Side-chain changes in a minibinder against YbeY

The target is YbeY, a ribonuclease involved in ribosomal RNA maturation, from Candidatus Shikimatogenerans. The site is a mostly helical surface near its C-terminus, where isoleucines and tyrosines lie among charged residues. A 63-residue minibinder meets it with two helices and the loop between them.

Target sequence: MNNKNKKLFFHYTKGIKNFKTYIRNKKIYYEKIIKYILKKENYKKYRMNYIFCDKVHMIILNNNIFKKKISTDVISINYCNYYNKILIGDVYICLQSTYENSLYYQVDFSYEILRNIIHGTLHILGYSDNNEYYRNIMLKKQNKYIIKYIYKYIINIEK

Starting binder: MSRAEKLRFNKFMLRVAKLAIRLAKNELDKGDASKEDEKEYKKIYANTAGYKARVQARIAALE

Folding the sequences together gives this model.
Amino acid sequence: MNNKNKKLFFHYTKGIKNFKTYIRNKKIYYEKIIKYILKKENYKKYRMNYIFCDKVHMIILNNNIFKKKISTDVISINYCNYYNKILIGDVYICLQSTYENSLYYQVDFSYEILRNIIHGTLHILGYSDNNEYYRNIMLKKQNKYIIKYIYKYIINIEK
Amino acid sequence: MSRAEKLRFNKFMLRVAKLAIRLAKNELDKGDASKEDEKEYKKIYANTAGYKARVQARIAALE
């Protein structure tokens, strides 16, 4: 396998100190599911950045890119799609908003982080949630990859 | 691991197993999975149900 064409980076902004160690301890597993998704969606060449950040960073990003002053938990920026299936993108994940959502939905923080990573990755791949029809397709793909991750990497029973 | 630590770990794994079973069943019940995905979800459901039963037995032995 030519690993020069498969670049996946995790970045941590200053304002997430309280969550940083939690994410770092799970990085290997998040990388595995991201790589699995990209392979399954037929992208063999990619440069992907996952940026874990705070609410202030997300508000500034939303204001400068989307002309919105609202906090959101995931922002995905696709830079280009090419004939050769080279994927270049950035996924920003707000850990404070993710944590608040995990409390609101009464799910484990680790589950909500996983969901946001998968959701952001699917947006880079071109899946949409702009209307109910596309949102249902997106949720179907999200659920498929969440189930695969839990079964393969968390439960991991010998066959 | 202490008895208490083993109990906490198995209770966490029970929660995880229940989640995987629920998610797989929900996708099967929607009836719109591909044949490949349907086969995979049925496998996950069956194997995780067996795992769940073993975890429940471990919890009962520890309590």

However plausible they seem, all structures and binding effects here are computed, not measured. Each variant is built on the best design so far and compared with it, beginning with the starting binder.

The first variant changes alanine 20 to threonine, and predicted binding is preserved. Ala20, in the binder's first helix, only grazes target Ile150 and Ile155. Threonine rests against Ile155, and binder Asp37 gains a salt bridge to target Lys148, but binder Leu19 loses Ile150. These shifts may cancel, and the change is not kept.

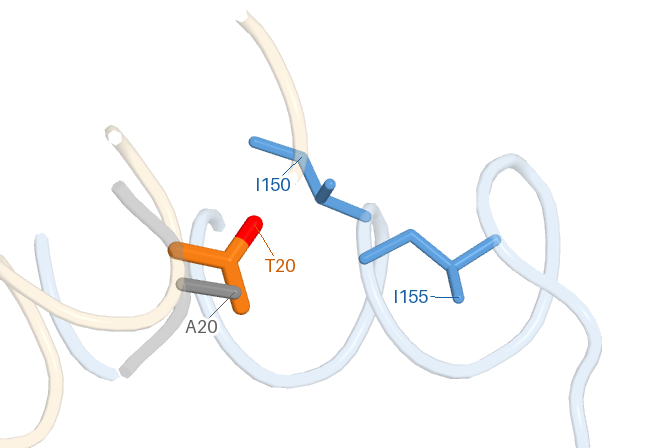
Alanine 20 to threonine near target Ile150 and Ile155, with the old side chain gray, the new one orange and target residues blue. Only one of the repeated predictions is pictured each time, with dashes for its possible hydrogen bonds; the text goes by what most predictions agree on, which may be fewer bonds.

The tyrosine 51 to phenylalanine variant shows essentially unchanged predicted binding. Without its hydroxyl, this ring in the second helix trades target Ile155 and Ile157 for Ile154 and Glu158, while binder Met13 gains target Tyr153 and Ile157. The hydroxyl seems dispensable, but tyrosine stays for now.

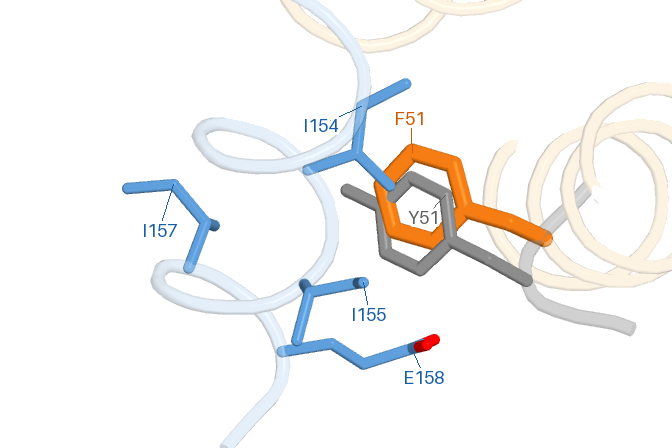
Tyrosine 51 to phenylalanine, with target Ile154, Ile155, Ile157 and Glu158.

With tyrosine 41 changed to arginine, the modelled interaction is severely undermined. Tyr41, in the second helix, lies against target Ile147, whereas the variant cannot be placed reliably on the target. A positive charge probably suits neither that isoleucine nor nearby target Lys144.

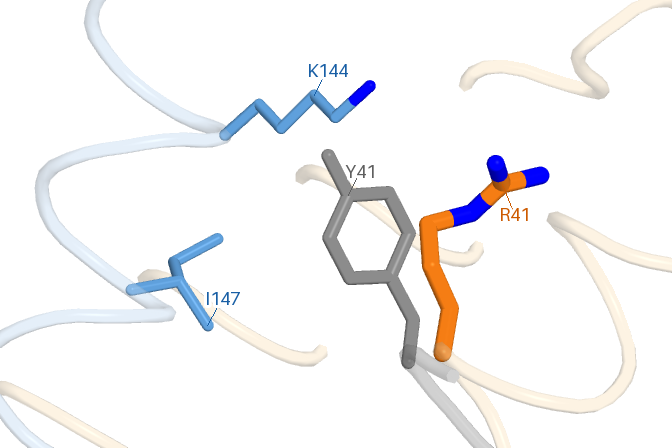
Tyrosine 41 to arginine, laid onto the earlier design's pose, with target Lys144 and Ile147.

Computationally, the binder changing tyrosine 41 to histidine compares unfavorably with the best design so far. Histidine touches target Lys144 instead of Ile147. Its smaller, more polar ring appears to be a poor substitute for tyrosine's broad face, so Tyr41 remains.

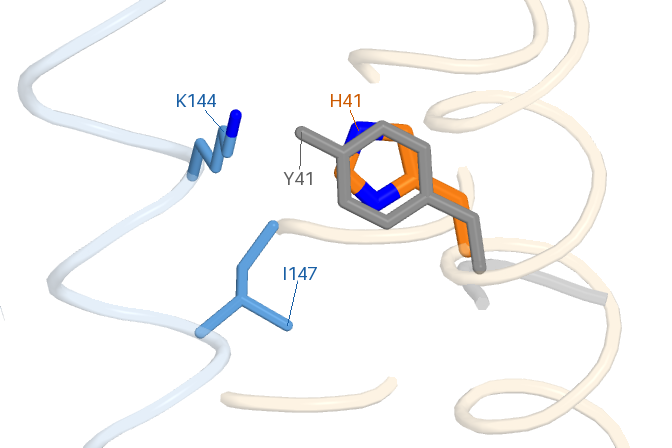
Tyrosine 41 to histidine, with target Lys144 and Ile147.

If the binder changes alanine 17 to serine, its engagement with the target is expected to hold steady. Both residues just brush target Ile155 from the first helix. A small side chain seems tolerated here, with or without a hydroxyl, and alanine is retained.

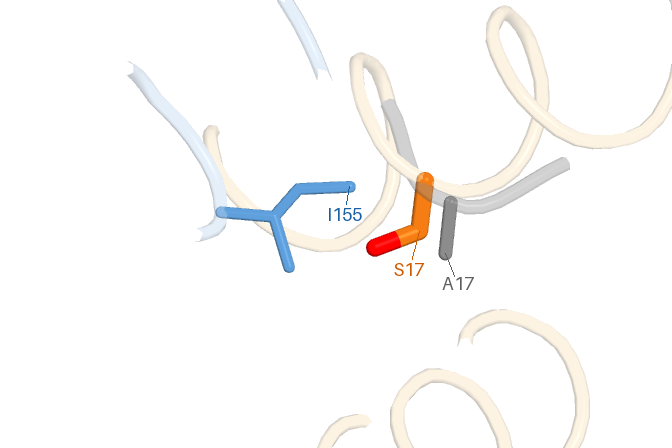
Alanine 17 to serine, with target Ile155.

Here is a binder changing alanine 24 to methionine, which is predicted to underperform the best design so far. Methionine turns a glancing contact with target Ile147 into a full one, but farther along the first helix, binder Val16 loses target Ile154 and Ile155. The extra bulk may disturb how the helix sits, so the change is dropped.

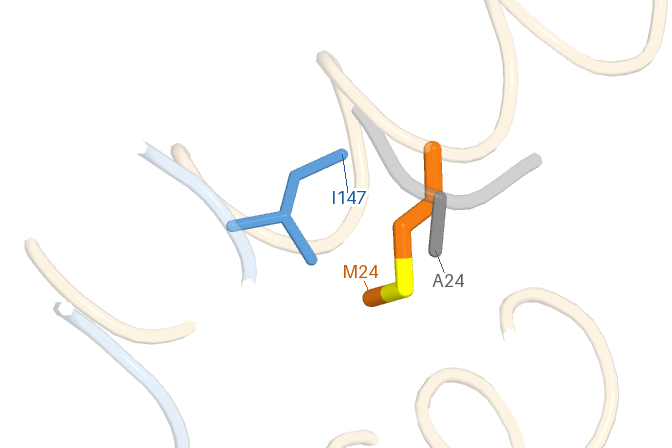
Alanine 24 to methionine, with target Ile147.

Change alanine 17 to lysine together with tyrosine 51 to phenylalanine, and predicted binding is greatly diminished. No trustworthy arrangement of the complex emerges. Since Phe51 alone is neutral, suspicion falls on the lysine, a long, charged side chain introduced beside target Ile155. Neither change is kept.

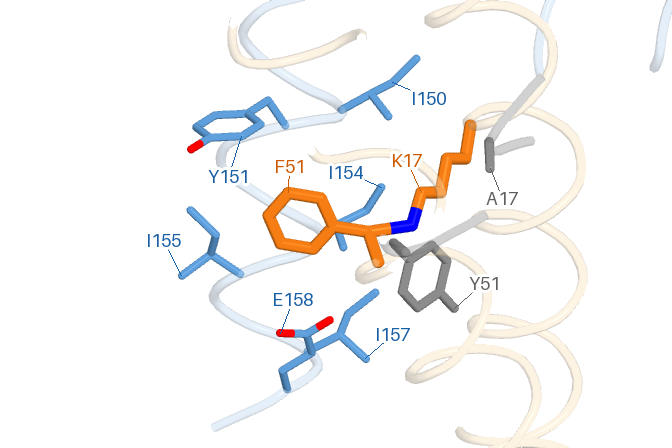
Alanine 17 to lysine and tyrosine 51 to phenylalanine, with target residues including Ile154, Ile155 and Glu158.

The variant combining leucine 23 to phenylalanine with glutamate 36 to aspartate shows sharply reduced predicted binding. In the first helix, Phe23 keeps leucine's contact with target Ile147 and adds Tyr111 and Ile146. In the second, Asp36 gives up glutamate's faint touch on target Lys40. Elsewhere, binder Val16 loses target Ile155 and binder Tyr51 loses Ile157. The ring may crowd the interface, but the two effects cannot be separated, and both changes are discarded.

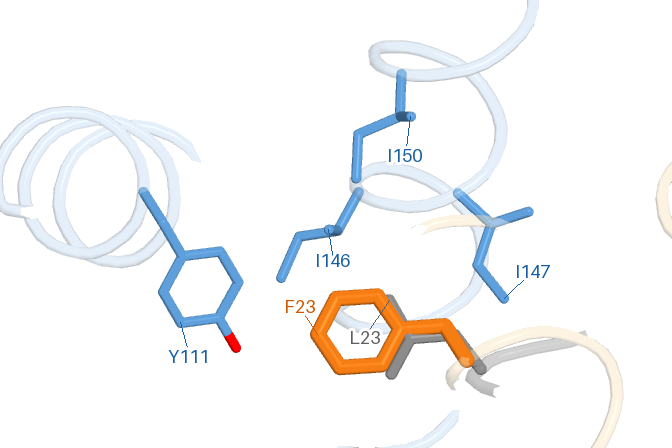
Leucine 23 to phenylalanine, with target Tyr111, Ile146, Ile147 and Ile150.

When valine 16 changes to isoleucine, the computed interaction is weakened. Both side chains reach from the first helix to target Ile154 and Ile155, so the contacts do not explain the loss. Valine stays.

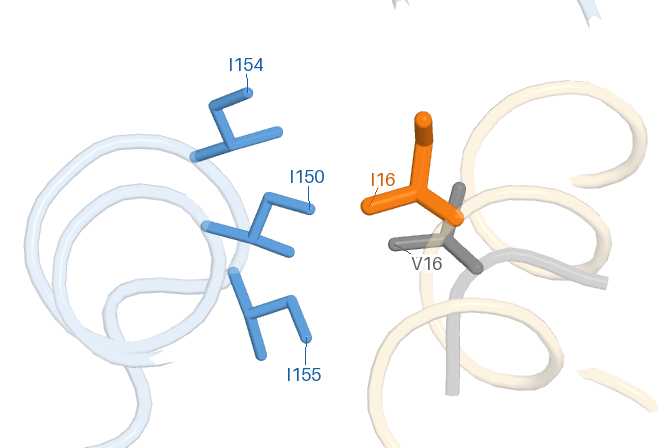
Valine 16 to isoleucine, with target Ile150, Ile154 and Ile155.

In the calculations, changing alanine 20 to phenylalanine compares very unfavorably with the best design so far. Alanine sits lightly by target Ile150 and Ile155, but with phenylalanine the binder finds no dependable position. The surroundings are hydrophobic, so the likelier problem is the size and rigidity of the ring. It is not adopted.

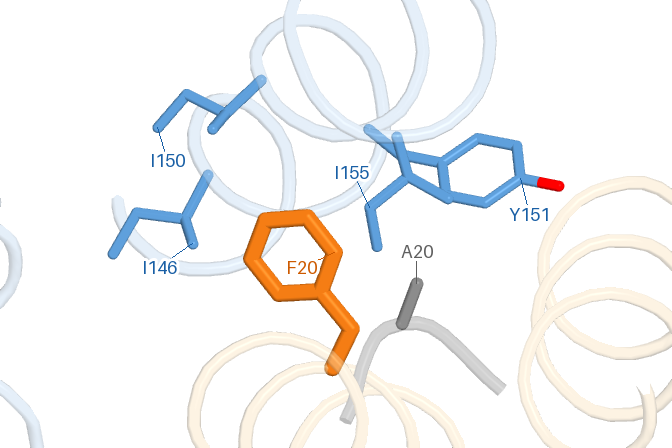
Alanine 20 to phenylalanine, with target Ile146, Ile150, Tyr151 and Ile155.

If the second helix changes aspartate 37 to serine and asparagine 47 to glutamine, engagement will likely be impaired. Ser37 loses aspartate's salt bridge to target Lys144, while Gln47 keeps asparagine's hydrogen bond and contact with target Tyr151. The binder also shifts on the target. The missing charge pair is a plausible cause, though the longer amide could contribute, and both changes are set aside.

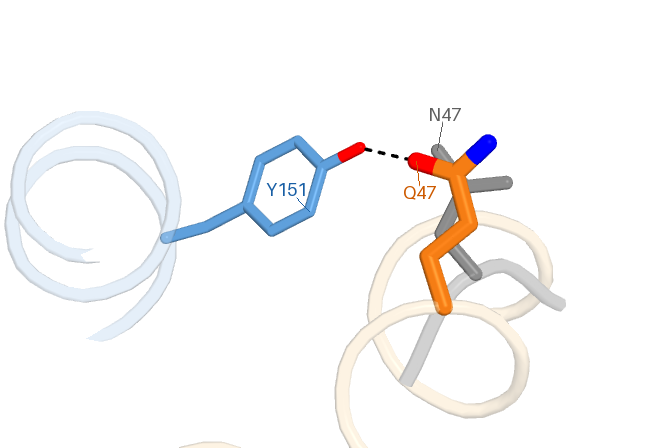
Asparagine 47 to glutamine, with target Tyr151.

Next is a binder changing aspartate 32 to asparagine, which roughly matches the best design so far in predicted binding. This loop residue forms a backbone hydrogen bond with target Lys140 either way, which may be why its charge matters little. Aspartate is retained.

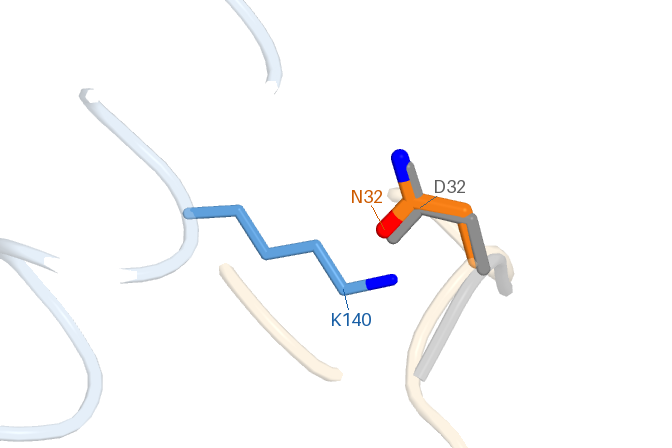
Aspartate 32 to asparagine, with target Lys140.

Pair leucine 23 to phenylalanine with asparagine 47 to threonine, and predicted binding falls steeply. The original residues contact target Ile147 and Tyr151, respectively, but this variant has no credible binding position. Threonine may be too short for asparagine's hydrogen bond. Phe23 is also suspect, appearing again in a much poorer variant, though never on its own. Neither is kept.

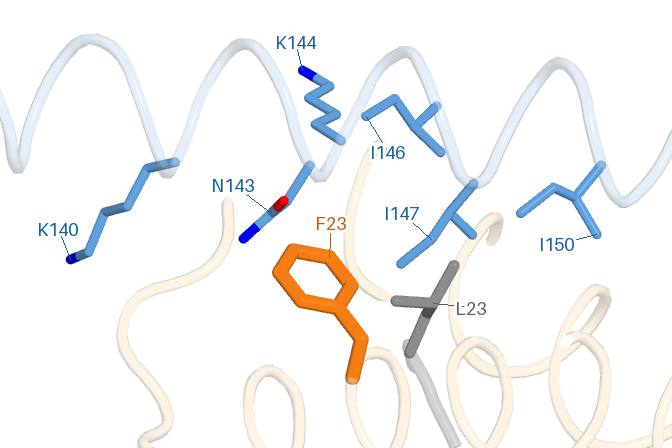
Leucine 23 to phenylalanine, with target residues including Ile146, Ile147 and Ile150.

The variant combining alanine 20 to leucine with tyrosine 51 to phenylalanine shows greatly improved predicted binding. Where alanine hardly reaches the target, Leu20 nestles among Ile147, Ile150, Tyr151 and Ile154. Phe51 again meets target Ile154 and Glu158, binder Glu27 gains Ile147, and binder Leu19 loses Ile150. Because Phe51 alone is neutral, leucine probably supplies most of the gain. It appears to fill a hydrophobic hollow that alanine and threonine leave open and that phenylalanine cannot fit. Both changes carry forward into the new best design so far.

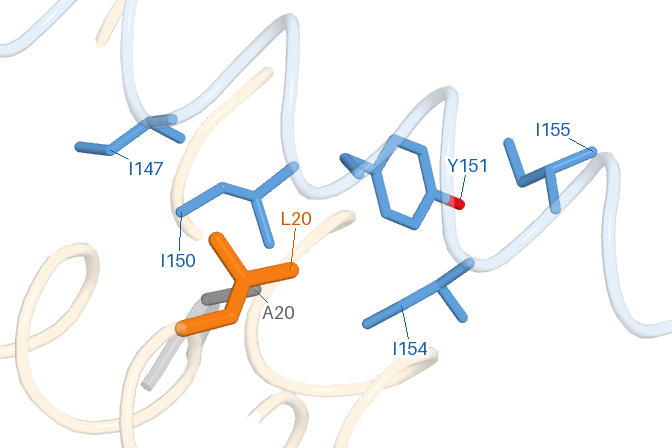
Alanine 20 to leucine, with target Ile147, Ile150, Tyr151, Ile154 and Ile155.

On this background, changing alanine 17 to lysine badly undermines the modelled interaction. Alanine now skims target Ile154, whereas lysine leans on Ile155 and forms a salt bridge with Glu158. However, binder Val16 loses target Ile154 and binder Glu27 loses Ile147. The new charge pair apparently cannot repay the disturbed packing, so Ala17 stays.

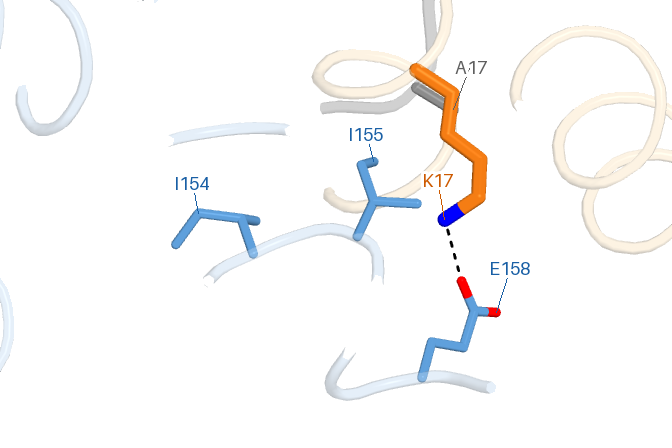
Alanine 17 to lysine, with target Ile154, Ile155 and Glu158.

Computationally, the binder changing tyrosine 41 to methionine fares far worse than the best design so far. Methionine keeps the contact with target Ile147 and adds Lys144, so contacts alone do not account for this. Taken with arginine and histidine, it suggests that tyrosine's particular shape matters, perhaps also for the binder's own fold. Tyr41 is retained.

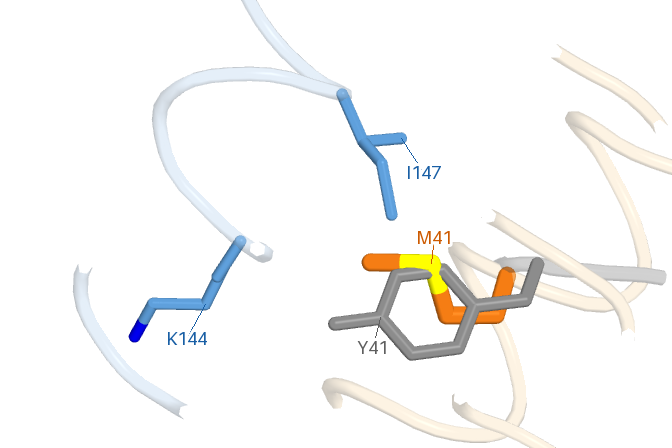
Tyrosine 41 to methionine, with target Lys144 and Ile147.

If the binder changes isoleucine 44 to phenylalanine, its engagement will likely be severely impaired. Ile44, in the second helix, fits against target Ile147 and Tyr151, while the variant yields no convincing complex. The ring may be too bulky for a patch that binder Leu20 also occupies, and isoleucine remains.

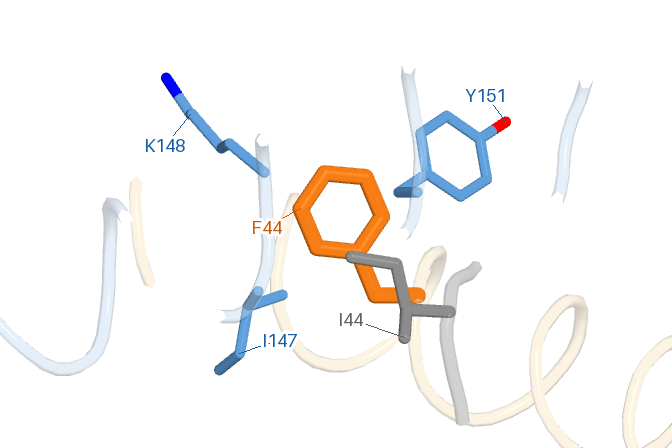
Isoleucine 44 to phenylalanine, with target Ile147, Lys148 and Tyr151.

Here the binder changes phenylalanine 12 to methionine, and is predicted to bind about as well as the best design so far. From the first helix, Phe12 lightly touches target Asp108, Ser110 and Tyr153, and methionine brushes only Tyr153. Such marginal contacts probably contribute little, and phenylalanine stays.

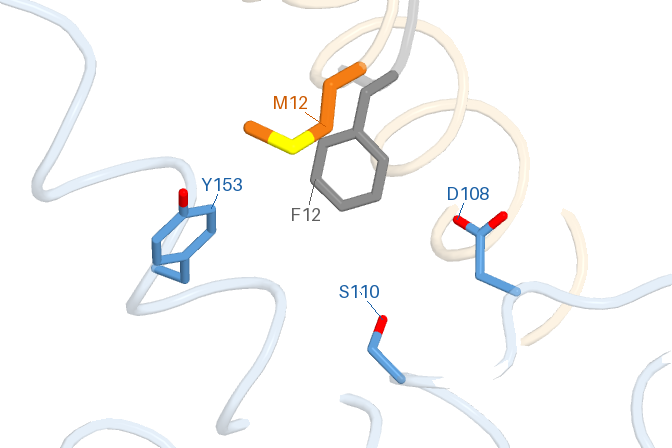
Phenylalanine 12 to methionine, with target Asp108, Ser110 and Tyr153.

Change alanine 49 to glutamate, and predicted binding is enhanced. Neither residue makes lasting contact with the target from this spot in the second helix, so contacts offer no explanation. Glutamate might stabilize the helix or offset some positive charge on a binder facing a lysine-rich target. The change is kept.

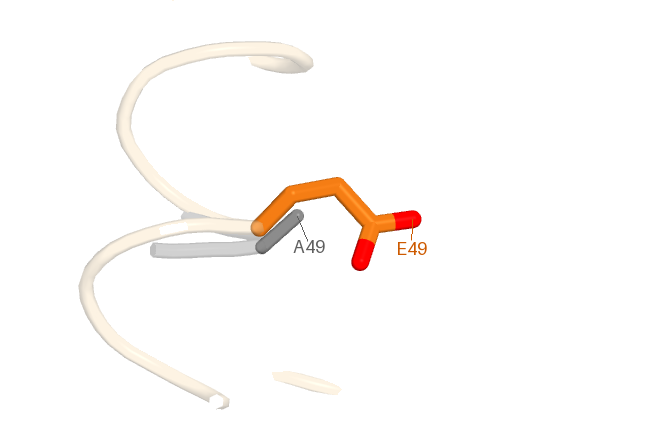
Alanine 49 to glutamate, with no target residue close enough to be drawn.

The best design overall therefore carries alanine 20 to leucine, alanine 49 to glutamate and tyrosine 51 to phenylalanine. It is predicted to bind far better than the starting binder, and its interface is modelled with confidence.

Final binder: MSRAEKLRFNKFMLRVAKLLIRLAKNELDKGDASKEDEKEYKKIYANTEGFKARVQARIAALE

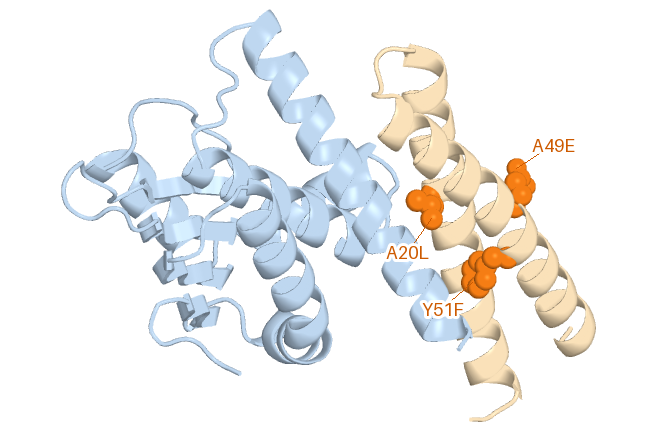
The whole final complex, with the target pale blue, the binder pale orange and side chains that differ from the start as orange spheres.

The predictions favor a binder that closely covers target Ile147, Ile150, Tyr151 and Ile154. That means leucine at binder position 20, supported by Val16, Leu23 and Ile44, with tyrosine at 41. Either tyrosine or phenylalanine serves at 51, and positions 17 and 24 do best when small.

Around this center, the favored design pairs binder Arg15, Asp37, Glu40 and Arg54 with target Asp108, Lys144, Lys148 and Glu158, respectively. Binder Glu27 and Asn47 hydrogen-bond to target Asn143 and Tyr151, though none of these polar side chains is tested alone. Binder positions 12 and 32 accept conservative changes, and glutamate is favored at 49, away from the interface.

The predictions disfavor phenylalanine at 20, 44 and possibly 23, isoleucine at 16, lysine at 17, methionine at 24, and every tested replacement for Tyr41. On this surface, an added contact seems to help only when the side chain fits the space available.